A nanobody against Curtobacterium ferrous iron transport protein A

Target sequence, which may be one domain of the protein: MTDPDLPTTGPSQAALARARALAALDGAELGDRLVVRAHDGDGARDALGELTDRTADTVTIATRRGPVTVRRSDVVAAKPVPPPPPRRARRSEVEPSS

Starting nanobody (VHH) sequence: QVQLVESGGGLVQAGGSLRLSCAASGRTSGIYLMAWFRQAPGKEREFVAAVLRSGTTVYADSVKGRFTISRDNAKNTVFLQMNSLKPEDTAVYYCAARDISDYYSSSFSDGYWGQGTQVTVSS

Modelled complex:
Amino acid sequence: MTDPDLPTTGPSQAALARARALAALDGAELGDRLVVRAHDGDGARDALGELTDRTADTVTIATRRGPVTVRRSDVVAAKPVPPPPPRRARRSEVEPSS
Amino acid sequence: QVQLVESGGGLVQAGGSLRLSCAASGRTSGIYLMAWFRQAPGKEREFVAAVLRSGTTVYADSVKGRFTISRDNAKNTVFLQMNSLKPEDTAVYYCAARDISDYYSSSFSDGYWGQGTQVTVSS
């Protein structure tokens, strides 16, 4: 993971992470893959998958274990992630995407 | 390209107020976040506050309740109202903006930066 935009110290690191997370969620299109960390009770929980819905107050991530809806107010961190690699099975040589 | 121009810095007594401005010009339609950072002598640059295109704001804990970030959508200008200033707020304040073309970058250094404005708070 690349270092944040600039060195930061102390409490401002968490605020910067949240600002970047909210910006990433605002800039995402439906279908984009993200990891979102959010408060969940006394702890935090990650949701990894595709963005499938958003409202003014929430985003919904389709994870391997089902959809997870996260309130924007609970977001701690988020970033876009690359798509998962394709599975190995192929029938014939598939032309690579150009 | 985007140019960011800060203004409003200066010398102020502790307990006083200043309002910083940052005007964005150029190809601003892709900017989705504008922010303030600051750097005091001998310290690392630190995040202060951000405002998203949606209007959502985020603050560092050290400035919550004292600083207010806002945006004038018509002018592509972001403001930082700084109240109850302390000597610890003395720093160069930098405006930053991120464009949508930098969406997948995890580094704010890939965005646009102003040249900074000095804020000095005397006791």

The target surface considered here includes a helical stretch from Ser12 to Gly27, rich in alanine and leucine and carrying the charged Arg20 and Asp26. It extends to Glu29 and Asp32 and to the segment from Ala78 to Pro82. Both chains are numbered sequentially, without an antibody numbering scheme. All structures and effects reported here are computed, not measured. Each mutant is made from the best design so far and compared with it, beginning with the starting nanobody, which has no reliable placement on the target.

(1) Nanobody tyrosine 104, in CDR3, is changed to aspartate. No contacts can be assigned to the tyrosine. The predicted outcome for engagement of the target is essentially no change. Exchanging an aromatic ring for a short acid leaves the placement uncertain, and the substitution is not kept.

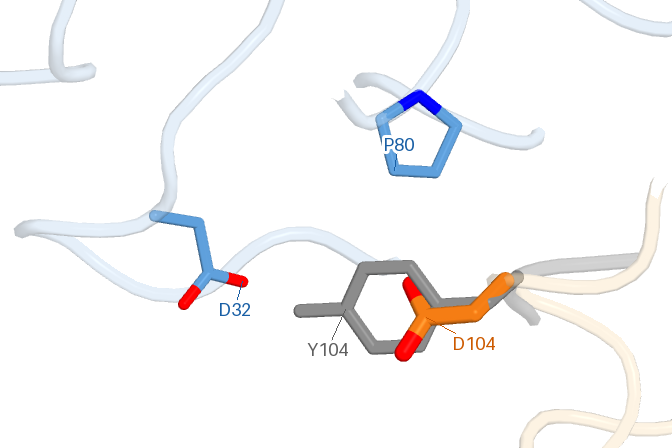
Tyrosine 104 to aspartate with target Asp32 and Pro80, the old side chain in gray, the new one in orange and target residues in blue. Each close-up shows one of several predicted models, with close polar atoms joined by dashes; the text counts only contacts that most of the models share.

(2) The neighboring tyrosine 103, also without a known partner, is changed to glutamate. Predicted binding strength seems lower than for the starting design. The mutant has no dependable pose, so the cost of losing the ring cannot be separated from that of adding a charge. Tyr103 stays.

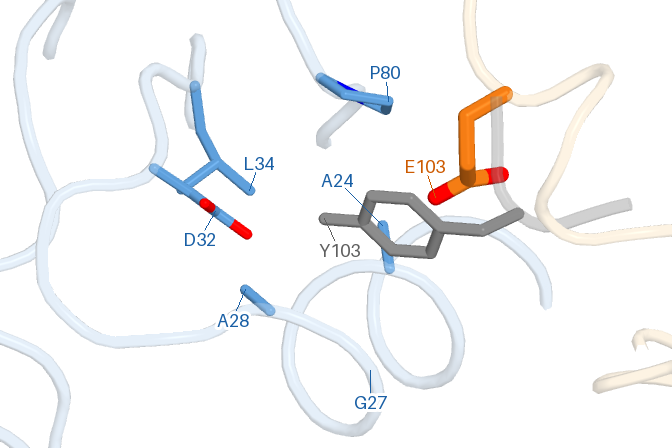
Tyrosine 103 to glutamate, with target residues including Ala24, Asp32 and Pro80.

(3) Valine 58 in CDR2 is changed to leucine, and serine 106 in CDR3 to tyrosine. Neither original residue has defined contacts. The calculations indicate that the pair disfavors complex formation. Both substitutions add bulk, but the placement remains unresolved and neither can be singled out. Both are discarded.

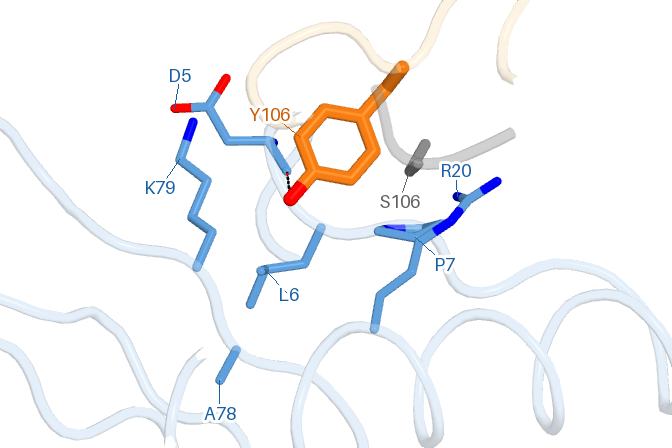
Serine 106 to tyrosine, with the old binder laid onto the new pose and target residues including Arg20, Ala78 and Lys79.

(4) Leucine 33 in CDR1, whose contacts are likewise undetermined, is changed to tyrosine. Scoring this mutant suggests poorer predicted binding. A larger, more polar ring may fit less well here, although no trustworthy interface is available to show it. Leu33 is retained.

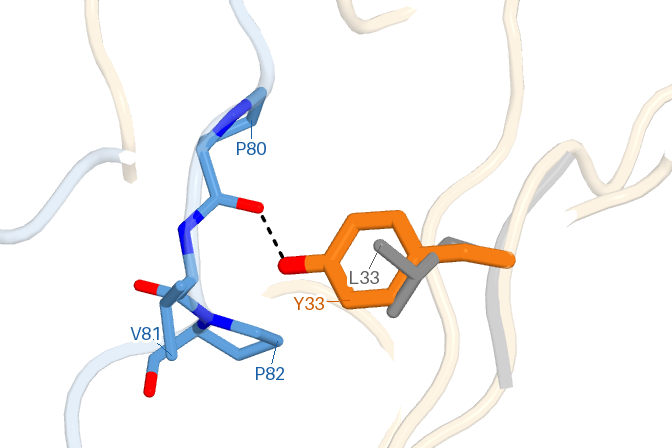
Leucine 33 to tyrosine, with the old binder laid onto the new pose and target Pro80, Val81 and Pro82.

(5) Threonine 56 in CDR2, with no assigned partner, is changed to valine. The computed effect on target engagement is negligible. Replacing a hydroxyl with a methyl preserves the branched shape and does not settle the pose. Thr56 stays.

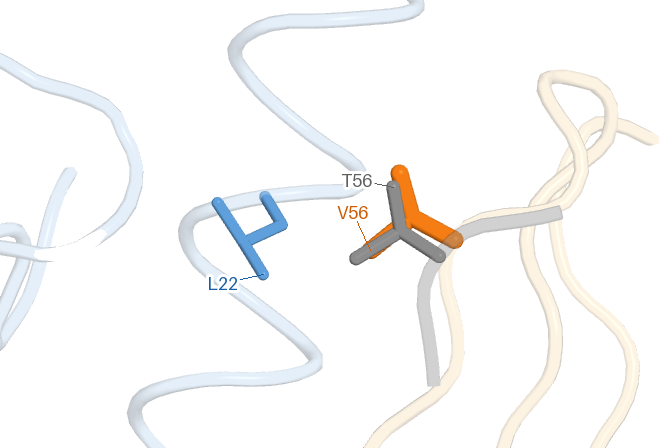
Threonine 56 to valine, with target Leu22.

(6) Tyrosine 104, its contacts still unknown, is changed to threonine. Modelled binding strength seems level with that of the starting design. Like aspartate, this small polar residue yields no clear pose and is not adopted. Such neutral results say little about what the position needs in a well-defined complex.

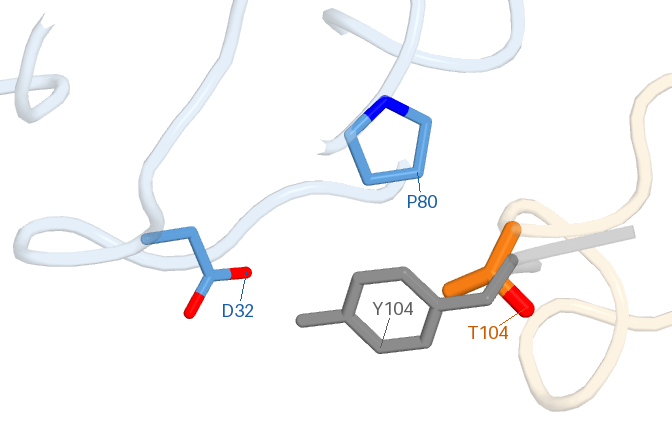
Tyrosine 104 to threonine, with target Asp32 and Pro80.

(7) Alanine 50 in CDR2 is changed to glycine, and phenylalanine 108 in CDR3 to serine. Neither has an established contact. The calculations indicate that the pair is roughly neutral toward complex formation. Both remove nonpolar surface, perhaps at little cost because there is no settled interface to disrupt. Neither is carried forward.

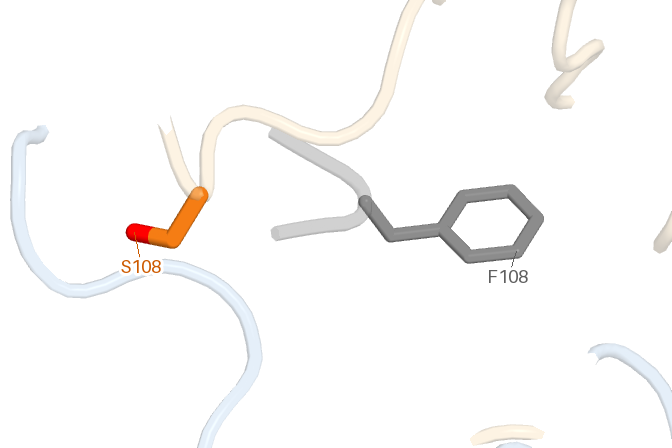
Phenylalanine 108 to serine, with the old binder laid onto the new pose and no target residue near enough to draw.

(8) Leucine 33 is changed to arginine, and serine 107 in CDR3 to lysine, again from residues with no defined partners. Weaker binding is predicted. The two long, positive side chains produce no credible placement, and contacts therefore cannot explain the loss. Both are dropped.

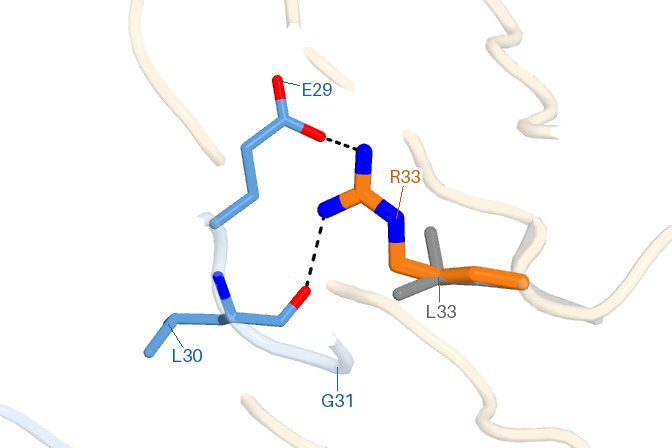
Leucine 33 to arginine, with the old binder laid onto the new pose and target Glu29, Leu30 and Gly31.

(9) Tyrosine 32 in CDR1, which has no assignable contact, is changed to lysine. Predicted engagement of the target is about the same. The flexible, charged side chain leaves the pose in doubt, and the substitution is set aside.

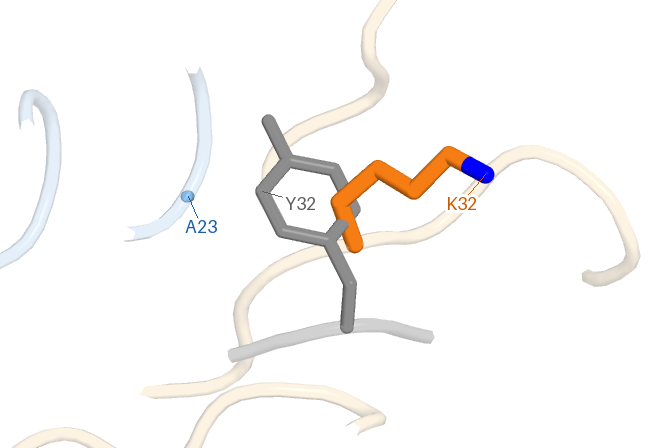
Tyrosine 32 to lysine, with target Ala23.

(10) Isoleucine 100 in CDR3, also without defined contacts, is changed to leucine. Computed binding strength seems comparable to that of the starting design. The exchange only moves a branch in a nonpolar side chain, and the placement is still uncertain. Ile100 stays.

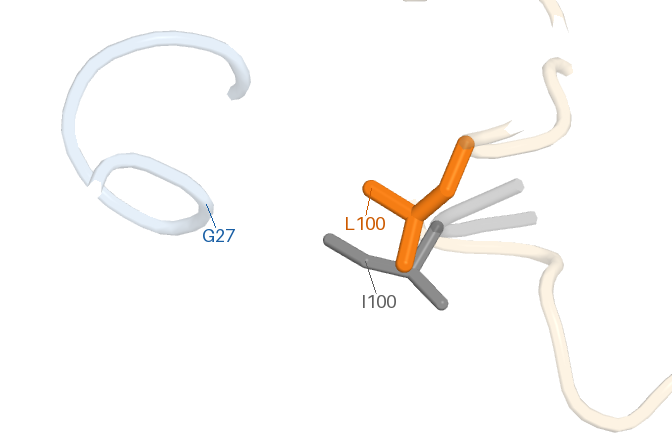
Isoleucine 100 to leucine, with target Gly27.

(11) Arginine 98 is changed to glutamate, and serine 109 to tyrosine. Both lie in CDR3 and have no established partners. The calculations indicate that the pair strongly favors complex formation. A defined pose emerges, in which Glu98 forms a salt bridge with target Arg20 and Tyr109 grazes target Gln13. The charge reversal is a plausible cause, since an arginine at position 98 would repel Arg20 where glutamate attracts it. Neither substitution is tested alone, however, so the gain belongs to the pair. This mutant becomes the best design so far.

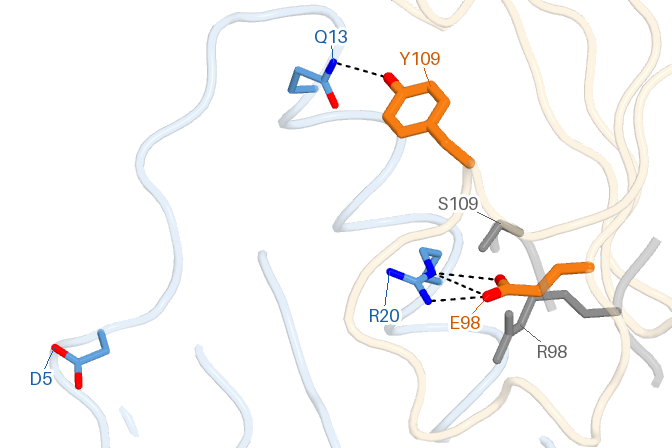
Arginine 98 to glutamate and serine 109 to tyrosine, with target Asp5, Gln13 and Arg20.

(12) Alanine 50, now in light contact with target Ala19, is changed to valine. Scoring suggests much poorer predicted binding. The defined pose is lost. The target helix probably lies too close to accommodate two more methyl groups, so a light contact need not mean spare room. Ala50 is retained.

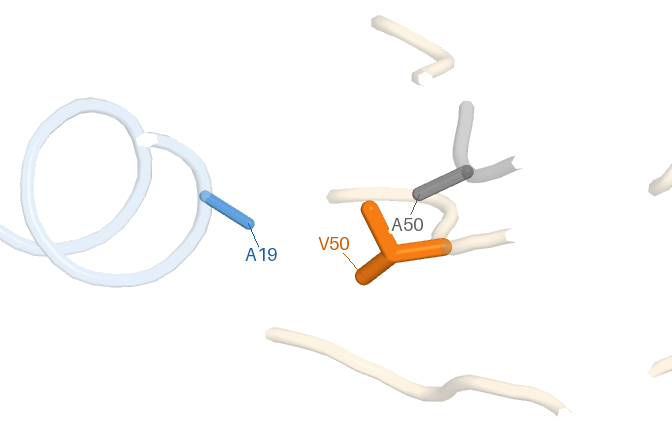
Alanine 50 to valine, with target Ala19.

(13) Phenylalanine 108, which rests against target Leu16 and Arg20, is changed to tryptophan. The predicted outcome for engagement is a large loss. The nanobody again has no reliable placement. The larger indole ring may crowd the helix around Arg20, the partner of Glu98, even though it preserves aromatic character. Phe108 stays.

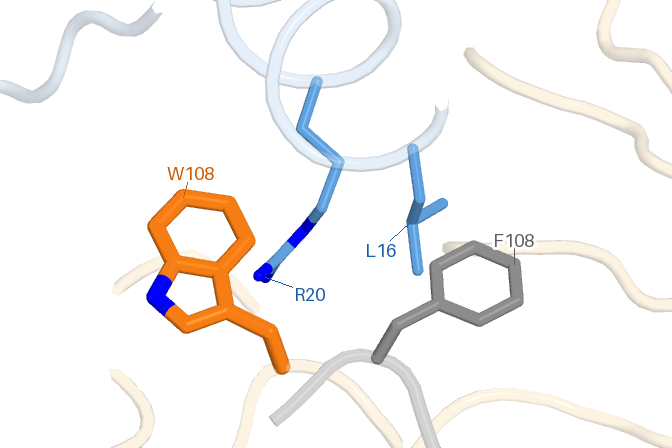
Phenylalanine 108 to tryptophan, with the mutant laid onto the earlier design's pose and target Leu16 and Arg20.

(14) Leucine 33 is changed to methionine, and tyrosine 104 to glutamate. The leucine sits against target Ala19 and the tyrosine against target Pro80. Predicted binding strength seems far lower than for the best design so far. Met33 reaches Ala19 and Arg20, but Glu104 holds no stable contact and the pose shifts. Nanobody Phe47 and Ser105 lose their backbone hydrogen bonds to target Ser12 and Arg20, respectively, and Phe108 leaves Leu16. Aromatic rings pack well on proline, so removing the tyrosine may release an anchor, although the methionine could also contribute. Neither substitution is kept.

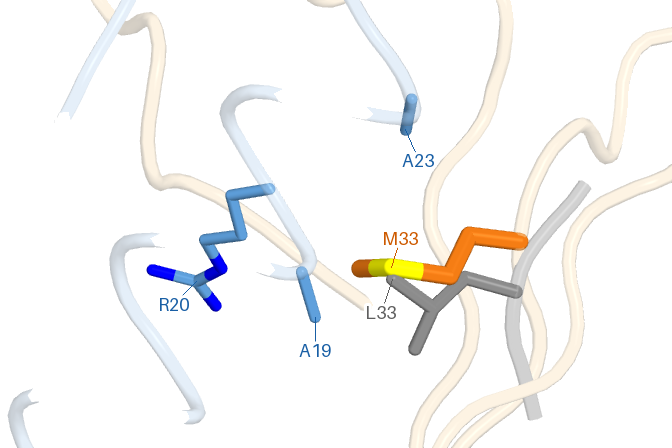
Leucine 33 to methionine, with target Ala19, Arg20 and Ala23.

(15) Tyrosine 32, which now lies against target Ala23, is changed to asparagine. The calculations indicate that this favors complex formation. Asn32 hydrogen bonds to the backbone of Ala23, and the nanobody's backbone hydrogen bond to target Arg20 passes from Ser105 to Ser106. A compact amide may suit this spot because it can reach a polar main-chain group that the ring does not engage. Asn32 joins Glu98 and Tyr109 in the best design so far.

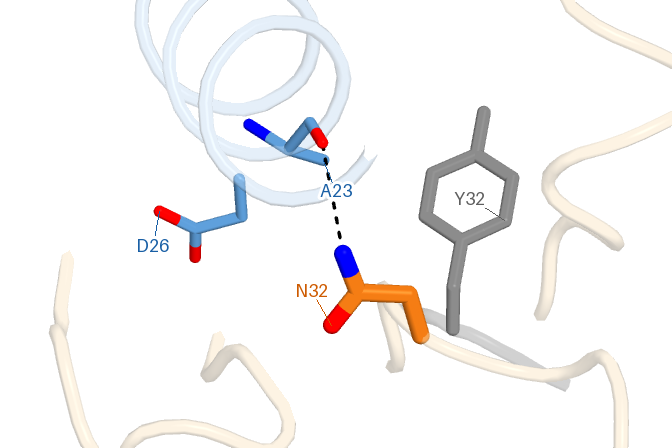
Tyrosine 32 to asparagine, with target Ala23 and Asp26.

(16) Serine 54 in CDR2 is changed to histidine, and tyrosine 104 to isoleucine. The serine hydrogen bonds to target Asp26, and the tyrosine rests on Pro80. Much weaker binding is predicted. His54 and Ile104 preserve those same interactions, so the contacts do not explain the result. Histidine may be too bulky, or isoleucine may cover the proline less well than a flat ring. Both are discarded.

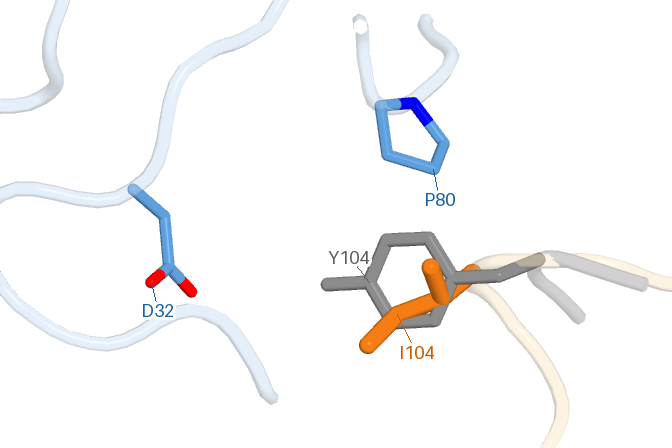
Tyrosine 104 to isoleucine, with target Asp32 and Pro80.

(17) Leucine 33, which in this design spans target Ala19, Arg20 and Ala23, is changed to proline. The computed outcome for engagement is a large loss. Pro33 retains only Ala23. Nanobody Tyr104 gains contact with target Pro82, but Phe47 loses its backbone hydrogen bond to Ser12 and Tyr103 separates from Ala24. Proline probably lacks the reach to cover this helix face and may also distort CDR1. Leu33 stays.

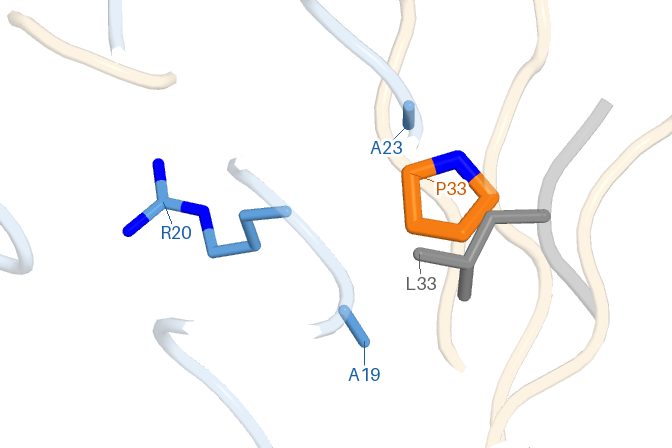
Leucine 33 to proline, with target Ala19, Arg20 and Ala23.

(18) Leucine 52 in CDR2, which contacts target Leu22 and Ala23, is changed to methionine. Modelled binding strength seems lower than for the best design so far. Met52 keeps both partners and nanobody Tyr103 gains contact with Ala23, so no missing interaction accounts for the decline. Branched leucine may fit more snugly than flexible methionine, and it is retained.

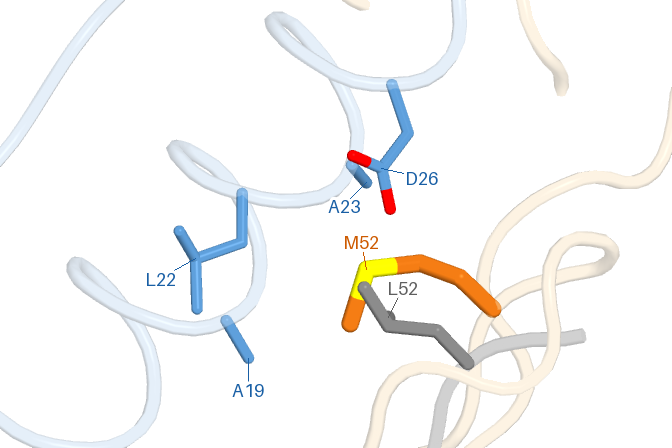
Leucine 52 to methionine, with target Ala19, Leu22, Ala23 and Asp26.

(19) Aspartate 102 is changed to arginine, and glycine 111 to serine. Neither CDR3 residue has a consistent contact with the target. The calculations indicate that the pair favors complex formation. Arg102 lies against target Glu29 and Asp32 and forms salt bridges with both, while Ser111 only brushes Arg20. Nanobody Ile100 gains packing on Arg20, and Tyr104 on Val81 and Pro82. In exchange, Asn32 loses its hydrogen bond to Ala23, and Tyr103 leaves Ala24 and Pro80. A long, positive side chain should suit this acidic patch better than aspartate, although its effect is not isolated from that of Ser111. Both substitutions are kept.

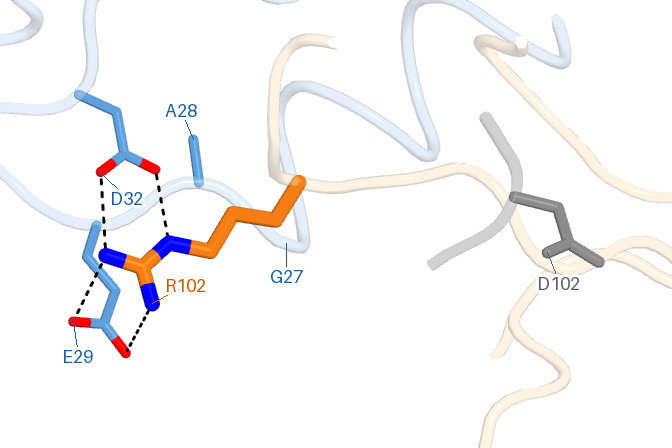
Aspartate 102 to arginine, with the old binder laid onto the new pose and target Gly27, Ala28, Glu29 and Asp32.

Mutant 19 is the best design overall. It carries Asn32, Glu98, Arg102, Tyr109 and Ser111, has a confidently modelled interface, and is predicted to bind far better than the starting nanobody.

Final sequence: QVQLVESGGGLVQAGGSLRLSCAASGRTSGINLMAWFRQAPGKEREFVAAVLRSGTTVYADSVKGRFTISRDNAKNTVFLQMNSLKPEDTAVYYCAAEDISRYYSSSFYDSYWGQGTQVTVSS

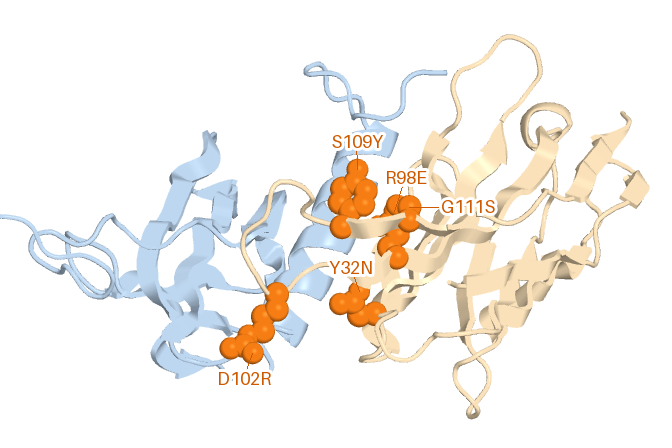
The whole final complex, with the target in pale blue, the nanobody in pale orange and side chains that differ from the start as orange spheres.

The predictions favor a binder that matches two oppositely charged parts of this target. Target Arg20 takes an acid at nanobody position 98, supported in the final model by a hydrogen bond and packing from Tyr109. Target Glu29 and Asp32 take a long, basic side chain at position 102. Each charge enters alongside another substitution, so its individual contribution remains an inference.

Along the target helix, the predictions favor closely fitted nonpolar side chains. Nanobody Leu33 covers Ala19, Arg20 and Ala23, Leu52 meets Leu22 and Ala23, and Ile100 meets Arg20, Ala23 and Ala24. Val58 lies on Ala15 and Ala19. Framework Phe37 and Phe47 contact Leu16, and Phe47 also makes a backbone hydrogen bond to Ser12. Small polar residues appear to suit the far end of the helix, where Ser54 bonds to Asp26 and asparagine is preferred to tyrosine at position 32, although its hydrogen bond does not persist. Aromatic rings cover the proline-bearing segment, with Tyr104 on Pro80, Val81 and Pro82, and Phe108, in the final pose, on Ala24, Lys79 and Pro80.

The predictions argue against extra bulk at positions 50 and 108, methionine at position 52, and like charges facing Arg20 or the acidic patch. They also favor keeping Leu33 and Tyr104: every mutant that replaces Leu33 fares worse, as do both that replace Tyr104 once a pose exists, although several of these carry a second substitution.